Mutating a nanobody against a family I36 peptidase inhibitor

The target was a peptidase inhibitor of family I36 from Sinosporangium, possibly a single domain of it.

Target sequence: MKLKKWAGMFSAATLLTAGALAGMAGTAHAIPEQCSTTQNGPSSATSYCATGTGQHRVVVAFVHANPWIGIGVIEGPWADVGSSSTINVLGTIRHVTILKR

Starting nanobody, numbered sequentially rather than by an antibody scheme: QVQLVESGGGSVQAGGSLRLSCAASGSISSIYLMGWFRQAPGKEREGVAALLLLGGSTYYANSVKGRFTVSLDNAKNTVYLQMNSLKPEDTALYYCAAGRFIYVGRGGRNNVKYWGQGTQVTVSA

The two are predicted to dock like this:
Amino acid sequence: MKLKKWAGMFSAATLLTAGALAGMAGTAHAIPEQCSTTQNGPSSATSYCATGTGQHRVVVAFVHANPWIGIGVIEGPWADVGSSSTINVLGTIRHVTILKR
Amino acid sequence: QVQLVESGGGSVQAGGSLRLSCAASGSISSIYLMGWFRQAPGKEREGVAALLLLGGSTYYANSVKGRFTVSLDNAKNTVYLQMNSLKPEDTALYYCAAGRFIYVGRGGRNNVKYWGQGTQVTVSA
């Protein structure tokens, strides 16, 4: 059985600022590295990883513009290292992070 | 597969307190949004609270604001619902949930992937 902690509960601070660099420090496994997330506006965010191998995707939490839907979490497309993953949501982004594989 | 197991329900007099626990296991690394729901017999299910695991933002139904607090123990993979100043109208089956969309309140639309079994809370006058 593989035990893992929930993805969102470490003290990563700069999730709503443009140009913040977030990433996993060098592992022995081939994963994306030198990663960052950018909030392109109130409803758009991007992930990018400059080195390593594998794929990444942006993940956003947002308040949906339809008041009957509430709080949502959506993942952008998987992108290769050297390419961007971008998501646009119908609502206002509250948190941006990155998922790697 | 994710399993959510609630505990901590029981009977209490009005004005009392209970703490519910939701222990999560399995493939939990991709869970970003959790909530507590409640449903009494014959009533519409209500989203009581939500916790955005990334960043720690919390949201509460107006009926419980100031009385209920959701929190996380990351070391135990457990989310809590601290319920203070309990009222008879808080009597319900309480469910832990994880999903993509959670509406806090009644009548909203949710996208829940995983539900717990529920734990009963009974508040007597």

All structures and binding effects described here came from computer prediction, not from experiments.

1. The first mutant, L54->F with G55->S in CDR2, was predicted to bind much more tightly and became the parent sequence. L54 had rested against target A7, H95 and T97; the phenylalanine kept the latter two and traded A7 for F10 and A61. G55 had only grazed target H95, whereas serine sat against it, and nanobody S57 gained a hydrogen bond to that histidine. A broader hydrophobic side chain with small polar neighbors probably suited this patch, though neither mutation was tested alone.

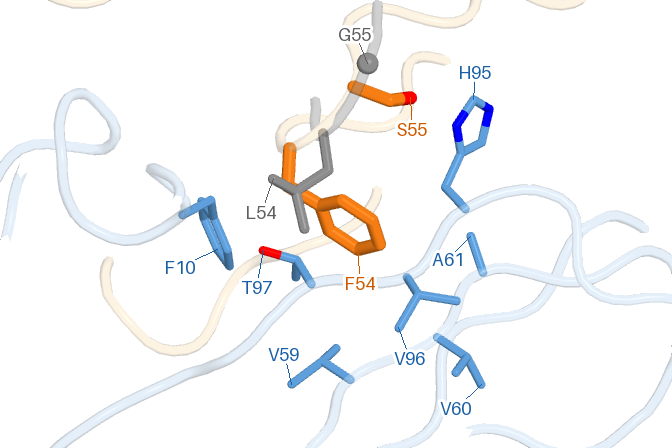
L54->F and G55->S near target A61, H95 and T97, with old side chains gray, new ones orange and target residues blue. The close-ups each come from a single predicted structure, whose polar contacts are dashed; the text goes by what most predictions agree on, which may be fewer bonds.

2. Adding I31->N in CDR1 and L52->V in CDR2 gave an expected stronger binder, and both were carried forward. I31 had brushed target W6 and F10, while asparagine hydrogen-bonded to E75 and touched L99. The smaller V52 kept target A61 but let go of H95. The nanobody also repositioned, giving up contacts with target W6 and M9 as its F54 reached V59 and V96. Better seating on the target's strands may have mattered as much as the new hydrogen bond.

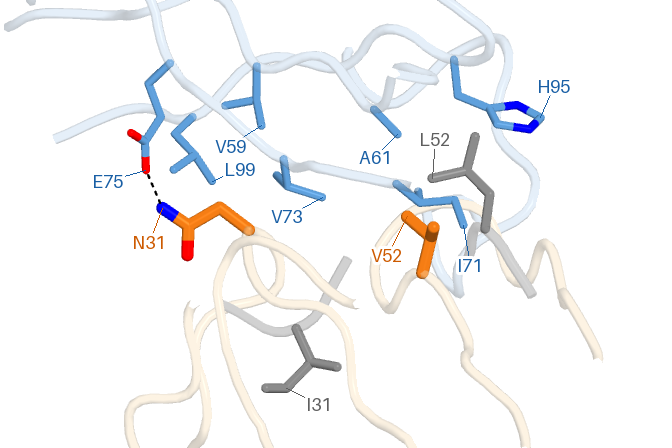
L52->V and I31->N with target A61, E75, H95 and L99.

3. F54->E with S55->T was strongly disfavored by the calculation, so the parent sequence stayed. F54 had occupied a largely nonpolar site formed by target V59, V60, A61, V73, H95, V96 and T97, with S55 beside H95. The mutant could not be placed reliably, leaving no new contacts to read. Burying a carboxylate among valines would be costly, which made glutamate the likelier culprit.

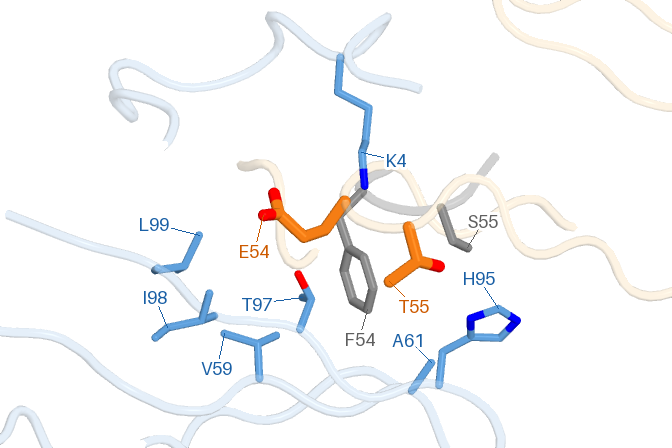
F54->E and S55->T with target V59, A61, H95 and T97.

4. A mutant combining N31->T, S55->T, R100->K and Y103->F was predicted to bind far more weakly and was dropped. T31 still hydrogen-bonded to target E75, exchanging L99 for V59, and T55 still touched H95. In CDR3, K100 preserved arginine's salt bridge to target E75 and backbone bond to V73, while F103 added P67 and G70 to tyrosine's contacts with W68 and I69. Nanobody F54 lost target V96, but the contacts did little to explain so large a decline.

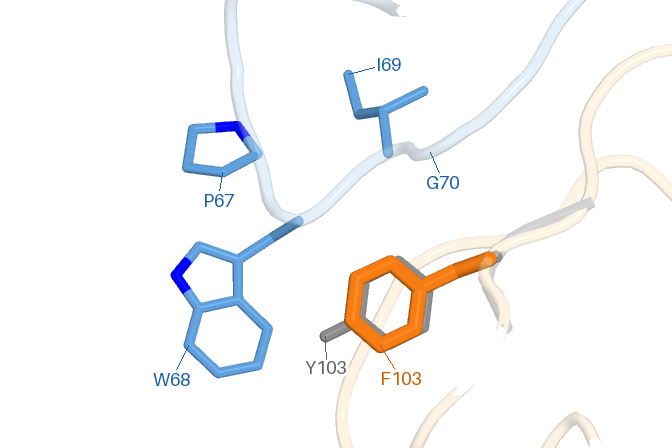
Y103->F beside target P67, W68, I69 and G70.

5. With F101->I and G108->K in CDR3, the nanobody was expected to be a much weaker binder, and neither was kept. F101 had lain across target F62, I69 and G72; isoleucine reached only I69 and G70, and the binding orientation changed. K108 leaned on target W68, which glycine had hardly reached. The lost aromatic contact with F62 plausibly outweighed that gain.

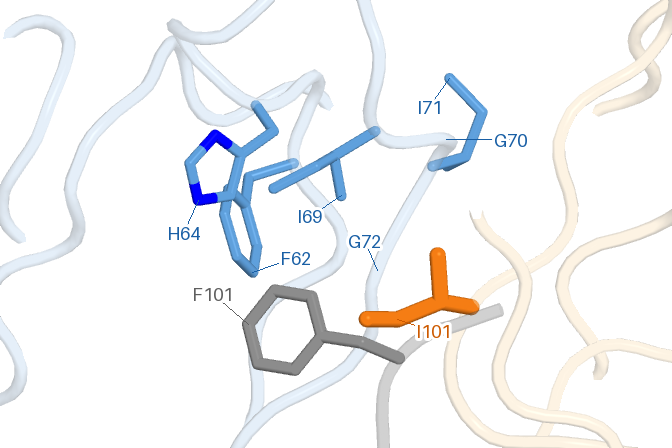
F101->I with target F62, I69, G70 and G72.

6. The calculation heavily disfavored L53->G with Y103->W, leaving the parent sequence unchanged. Position 53 in CDR2 had no lasting target contact with either residue. Tryptophan at 103 kept target W68 and picked up P67 and G70, but lost I69. The larger ring may have fitted this target loop poorly, or glycine may have loosened CDR2.

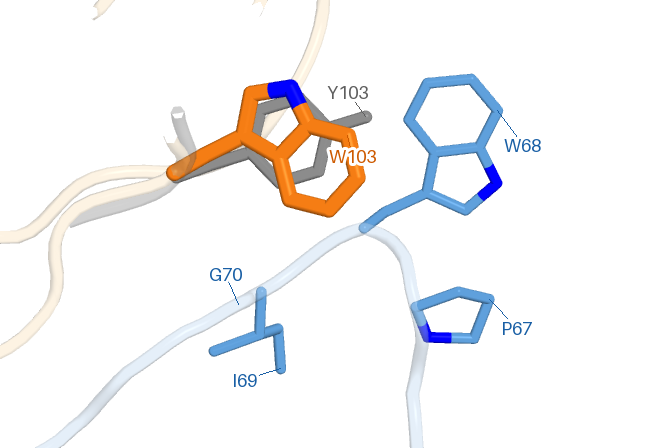
Y103->W against target P67, W68, I69 and G70.

7. Four CDR2 mutations, V52->S, F54->E, S55->T and S57->A, were together predicted to bind far worse and were discarded. In the parent sequence, V52 had touched target A61, F54 had filled the nonpolar site, and S55 and S57 had flanked H95. No dependable complex emerged. Alanine could not supply S57's side-chain hydrogen bond, although the mutations at 54 and 55 had already been enough to unsettle mutant 3.

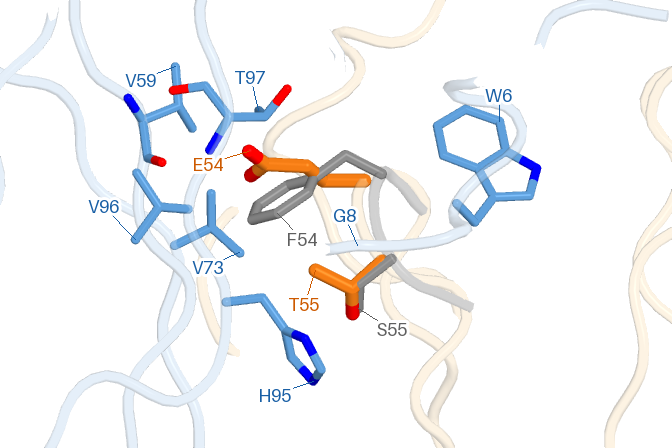
F54->E and S55->T laid onto the earlier design's pose, near target V59, V73, H95 and T97.

8. N31->R with G108->L was predicted to bind more weakly and was not retained. Arginine replaced asparagine's hydrogen bond to target E75 with a salt bridge, but also approached the target's own R57, where repulsion may have offset the benefit. L108 lost glycine's faint contact with target W68. Nearby, nanobody R109 lost its backbone bond to W68 and Y103 traded I69 for P67, so a disturbed CDR3 was another possible cause.

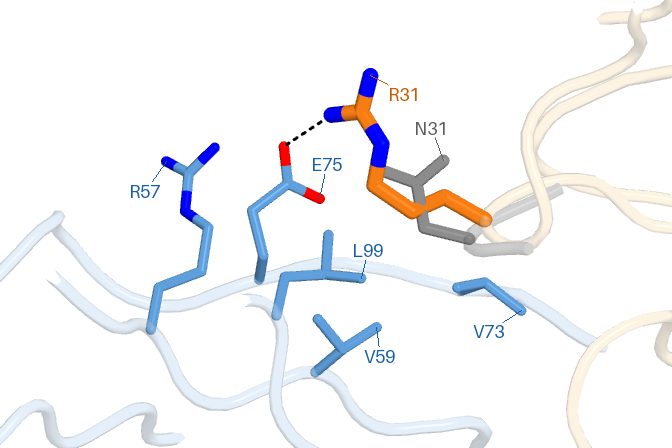
N31->R with target R57, E75 and L99.

9. The pair S30->G and R109->E gave an expected weaker binder, so the parent sequence stood. S30 in CDR1 had only skimmed target L99, and glycine made no persistent contact. E109 kept arginine's backbone hydrogen bond to target W68, and nanobody Y103 gained P67. These small differences did not account for the result.

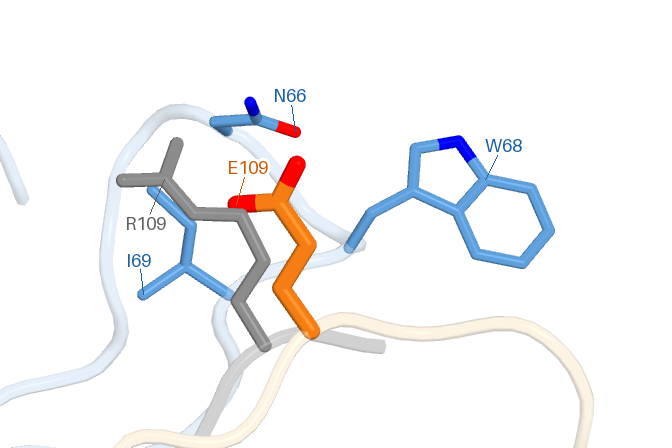
R109->E near target N66, W68 and I69.

10. The CDR3 mutant R100->K, Y103->F, R109->A and N111->Q was favored by the calculation and became the parent sequence. K100 maintained the salt bridge to target E75 and the backbone bond to V73. F103 kept target W68 and exchanged I69 for G70, while position 111 stayed off the interface. A109 retained the backbone bond to target W68, added one to G70 and touched I69, suggesting that a small side chain let the loops approach closely. Since K100 and F103 also appeared in mutant 4, their value evidently depended on the accompanying mutations.

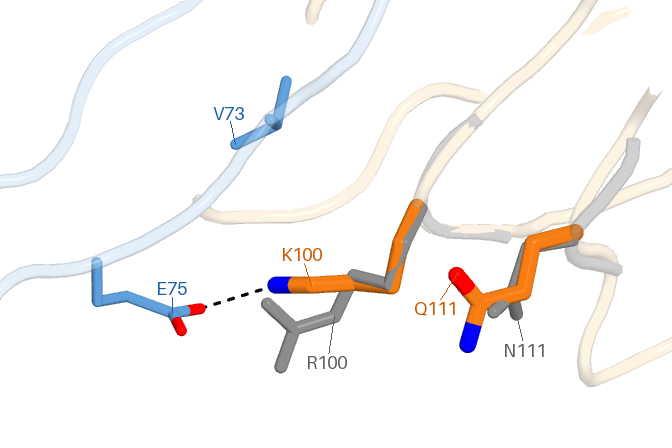
R100->K and N111->Q, shown with target V73 and E75.

11. Much weaker binding was predicted for L33->I, S57->P, Y59->L and G108->N, and all four were set aside. I33 in CDR1 still met target I71, G72 and V73, L59 in CDR2 still met I71, and N108 only grazed W68 and I69. Proline stayed against target H95 but lacked serine's hydrogen bond. The nanobody moved, its F54 losing target V96 and its A109 losing the backbone bonds to W68 and G70. Those missing hydrogen bonds probably contributed.

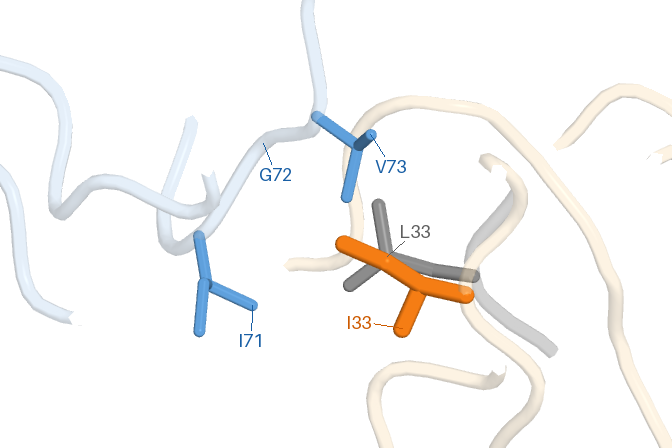
L33->I against target I71, G72 and V73.

12. S55->N with G107->A was expected to be a far weaker binder and was not adopted. Asparagine added a hydrogen bond to target H95, which serine had simply touched, and position 107 remained at the fringe of W68. Nanobody F103 gained target P67 and I69, but A109 lost its backbone bond to G70. Replacing glycine may have strained CDR3, or position 55 may have needed to stay small.

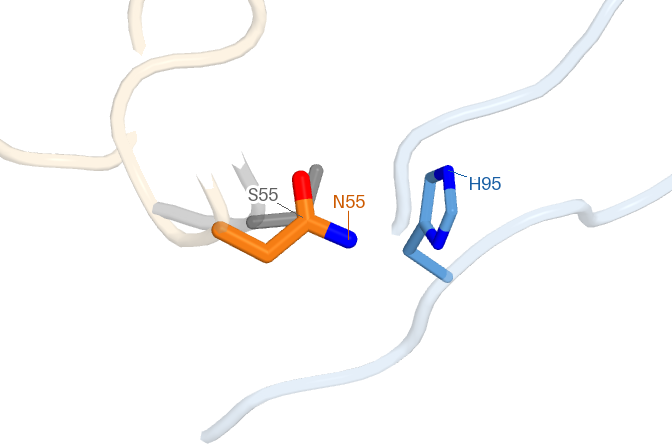
S55->N beside target H95.

13. S55->F together with G108->S was predicted to bind much worse, so the parent sequence remained. F55 extended from target H95 over V59, V60, A61, V96 and T97, the surface F54 had used. S108 made a backbone bond to target W68, previously barely within reach. The complex rearranged, however, and nanobody N31 lost target E75 and L99. The second ring probably competed for an occupied site.

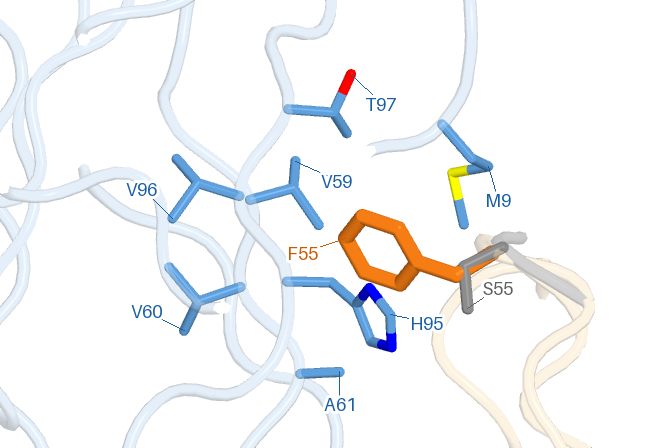
S55->F with the old binder laid onto the new pose, near target V59, A61, H95 and T97.

14. The calculation strongly disfavored K100->F with A109->V, and both were dropped. Phenylalanine preserved the backbone bond to target V73 but could not form lysine's salt bridge with E75. Valine kept target W68 and I69 while losing alanine's backbone bond to G70, and nanobody N31 slipped off L99. Both the missing charge and the extra bulk at 109 were plausible causes.

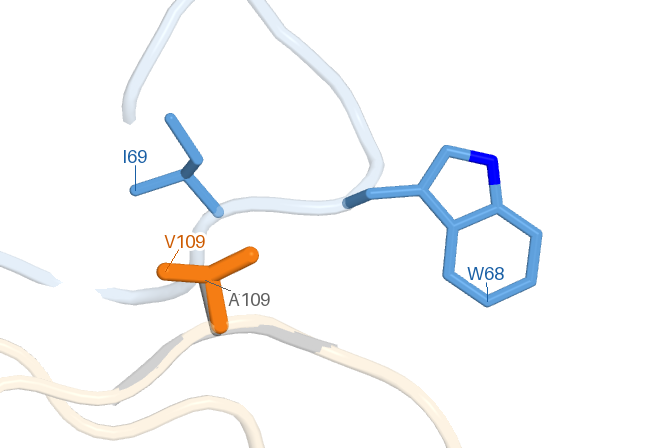
A109->V beside target W68 and I69.

15. A mutant carrying N31->D and F54->Y was predicted to bind far less tightly and was not kept. Aspartate put a negative charge next to target E75, where asparagine had made a hydrogen bond. Tyrosine hydrogen-bonded to the backbone of target A61 and H95 but gave up phenylalanine's contacts with V60 and V96. Nanobody A109 also lost its bond to target G70. Repulsion at 31 and a poorer nonpolar fit at 54 could each have contributed.

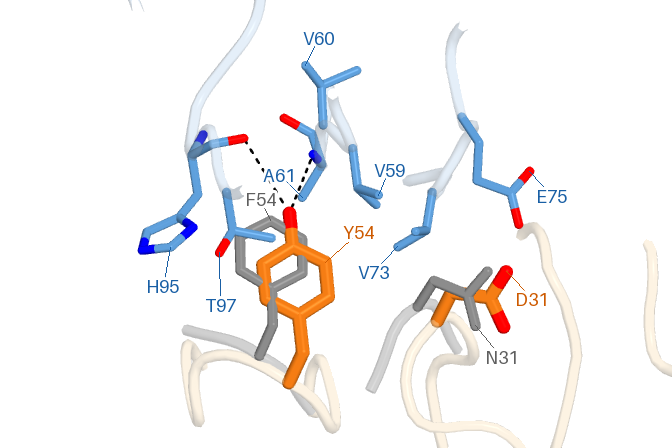
F54->Y and N31->D with target V59, A61, E75 and H95.

16. S57->Y with F101->Y yielded an expected weaker binder, leaving the parent sequence in place. Y57 touched target H95 without serine's hydrogen bond, whereas Y101 reproduced phenylalanine's contacts with F62, I69, G72 and I74. The lost bond was the more visible explanation, though a hydroxyl in the nonpolar surroundings of 101 might also have carried a cost.

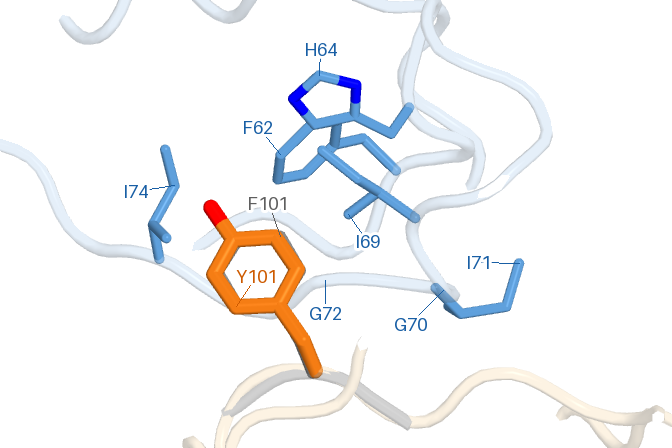
F101->Y with target F62, I69, G72 and I74.

17. Combining Y32->F, Y59->T, R106->Y and A109->L was predicted to weaken binding greatly, and none was carried forward. F32 in CDR1 lost tyrosine's marginal contact with target V73, T59 still reached I71, and Y106 in CDR3 settled against W68, which arginine had only brushed. L109 lost alanine's backbone bonds to target W68 and G70 and its contact with I69. As with valine, added bulk seemed to hinder the close approach to G70.

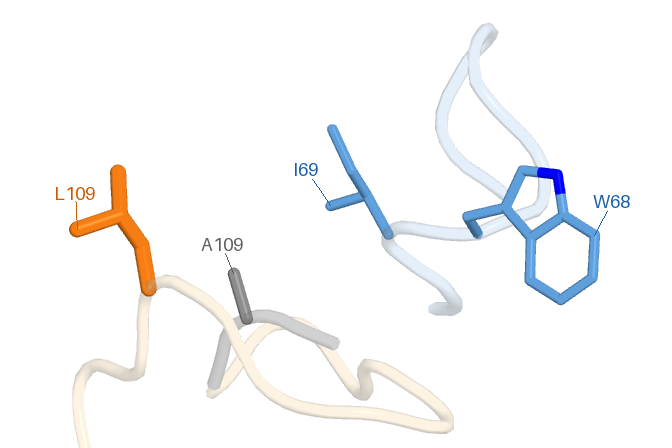
A109->L near target W68 and I69.

18. N31->S with F101->G was expected to be a much weaker binder and was discarded. Serine lost asparagine's hold on target E75 and L99. Glycine vacated the surface of target F62, I69, G72 and I74, only skimming V73. The nanobody sat differently, and its K100 lost the backbone bond to target V73, suggesting that the ring at 101 had helped hold CDR3 along that strand.

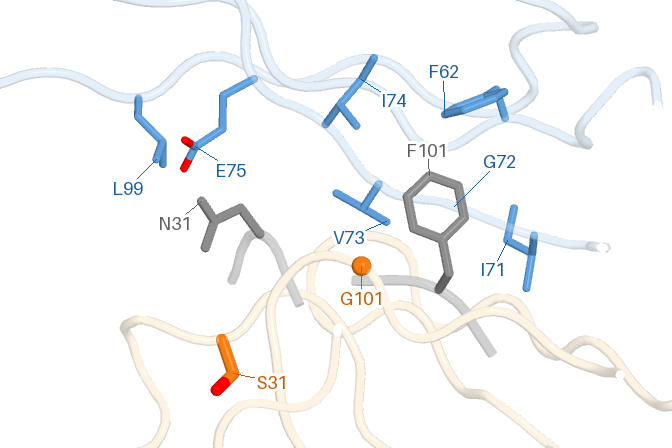
F101->G and N31->S with target F62, I74, E75 and L99.

19. L33->S with F54->E was predicted to bind far worse and was also dropped. L33 had covered target I71, G72 and V73, next to the site filled by F54. With both hydrophobic side chains made polar, no trustworthy binding arrangement was found. Every mutant containing E54 behaved this way, even here with S55 intact, pointing to glutamate as a shared cause.

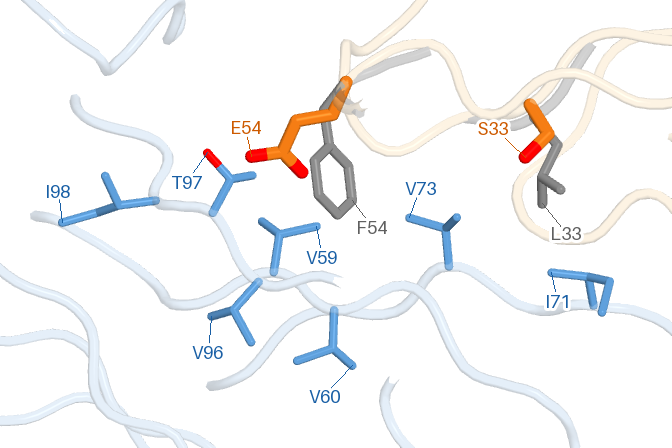
F54->E and L33->S laid onto the earlier design's pose, near target V59, I71, V73 and V96.

Mutant 10 was the best design overall, carrying I31->N, L52->V, L54->F, G55->S, R100->K, Y103->F, R109->A and N111->Q. Its interface was modelled with confidence, and it was predicted to bind much more tightly than the starting nanobody.

Final sequence: QVQLVESGGGSVQAGGSLRLSCAASGSISSNYLMGWFRQAPGKEREGVAALVLFSGSTYYANSVKGRFTVSLDNAKNTVYLQMNSLKPEDTALYYCAAGKFIFVGRGGANQVKYWGQGTQVTVSA

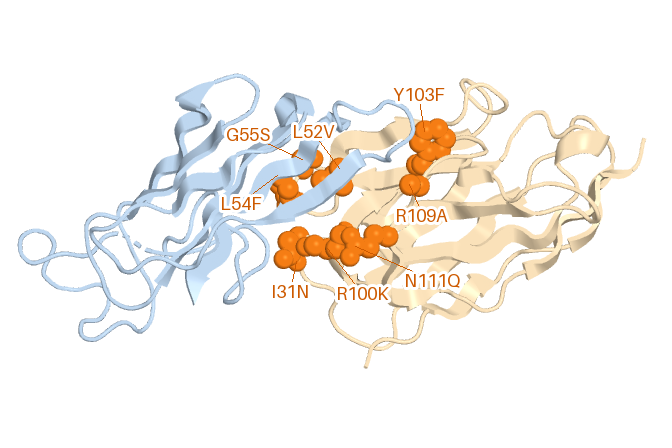
The whole final complex, with the target pale blue, the nanobody pale orange and side chains that differ from the start as orange spheres.

The predictions favored hydrophobic coverage of the target's strands, although mutations always came in groups and individual preferences remained inferences. Nanobody F54 filled the site around target V59, A61, V73 and V96, and an aromatic ring at 101 covered F62, I69, G72 and I74. Nanobody V52 added contact with target A61, and L33 and Y59 with I71.

At target H95, the calculation favored small polar serines at nanobody 55 and 57, the latter making a hydrogen bond. Target E75 was best served by a neutral hydrogen-bonding asparagine at 31 and a positive side chain at 100. CDR3 bonded through its backbone at 100, 102 and 109 to target V73, I71, W68 and G70, helped apparently by a small alanine at 109, with F103 resting against W68.

The predictions argued against glutamate at nanobody 54, either charge at 31, larger residues at 55, bulky hydrophobics at 109, and removing the ring at 101 or the charge at 100. Mutants replacing G107 or G108 were all disfavored too, and new contacts were seldom worthwhile when they came at the expense of existing hydrogen bonds.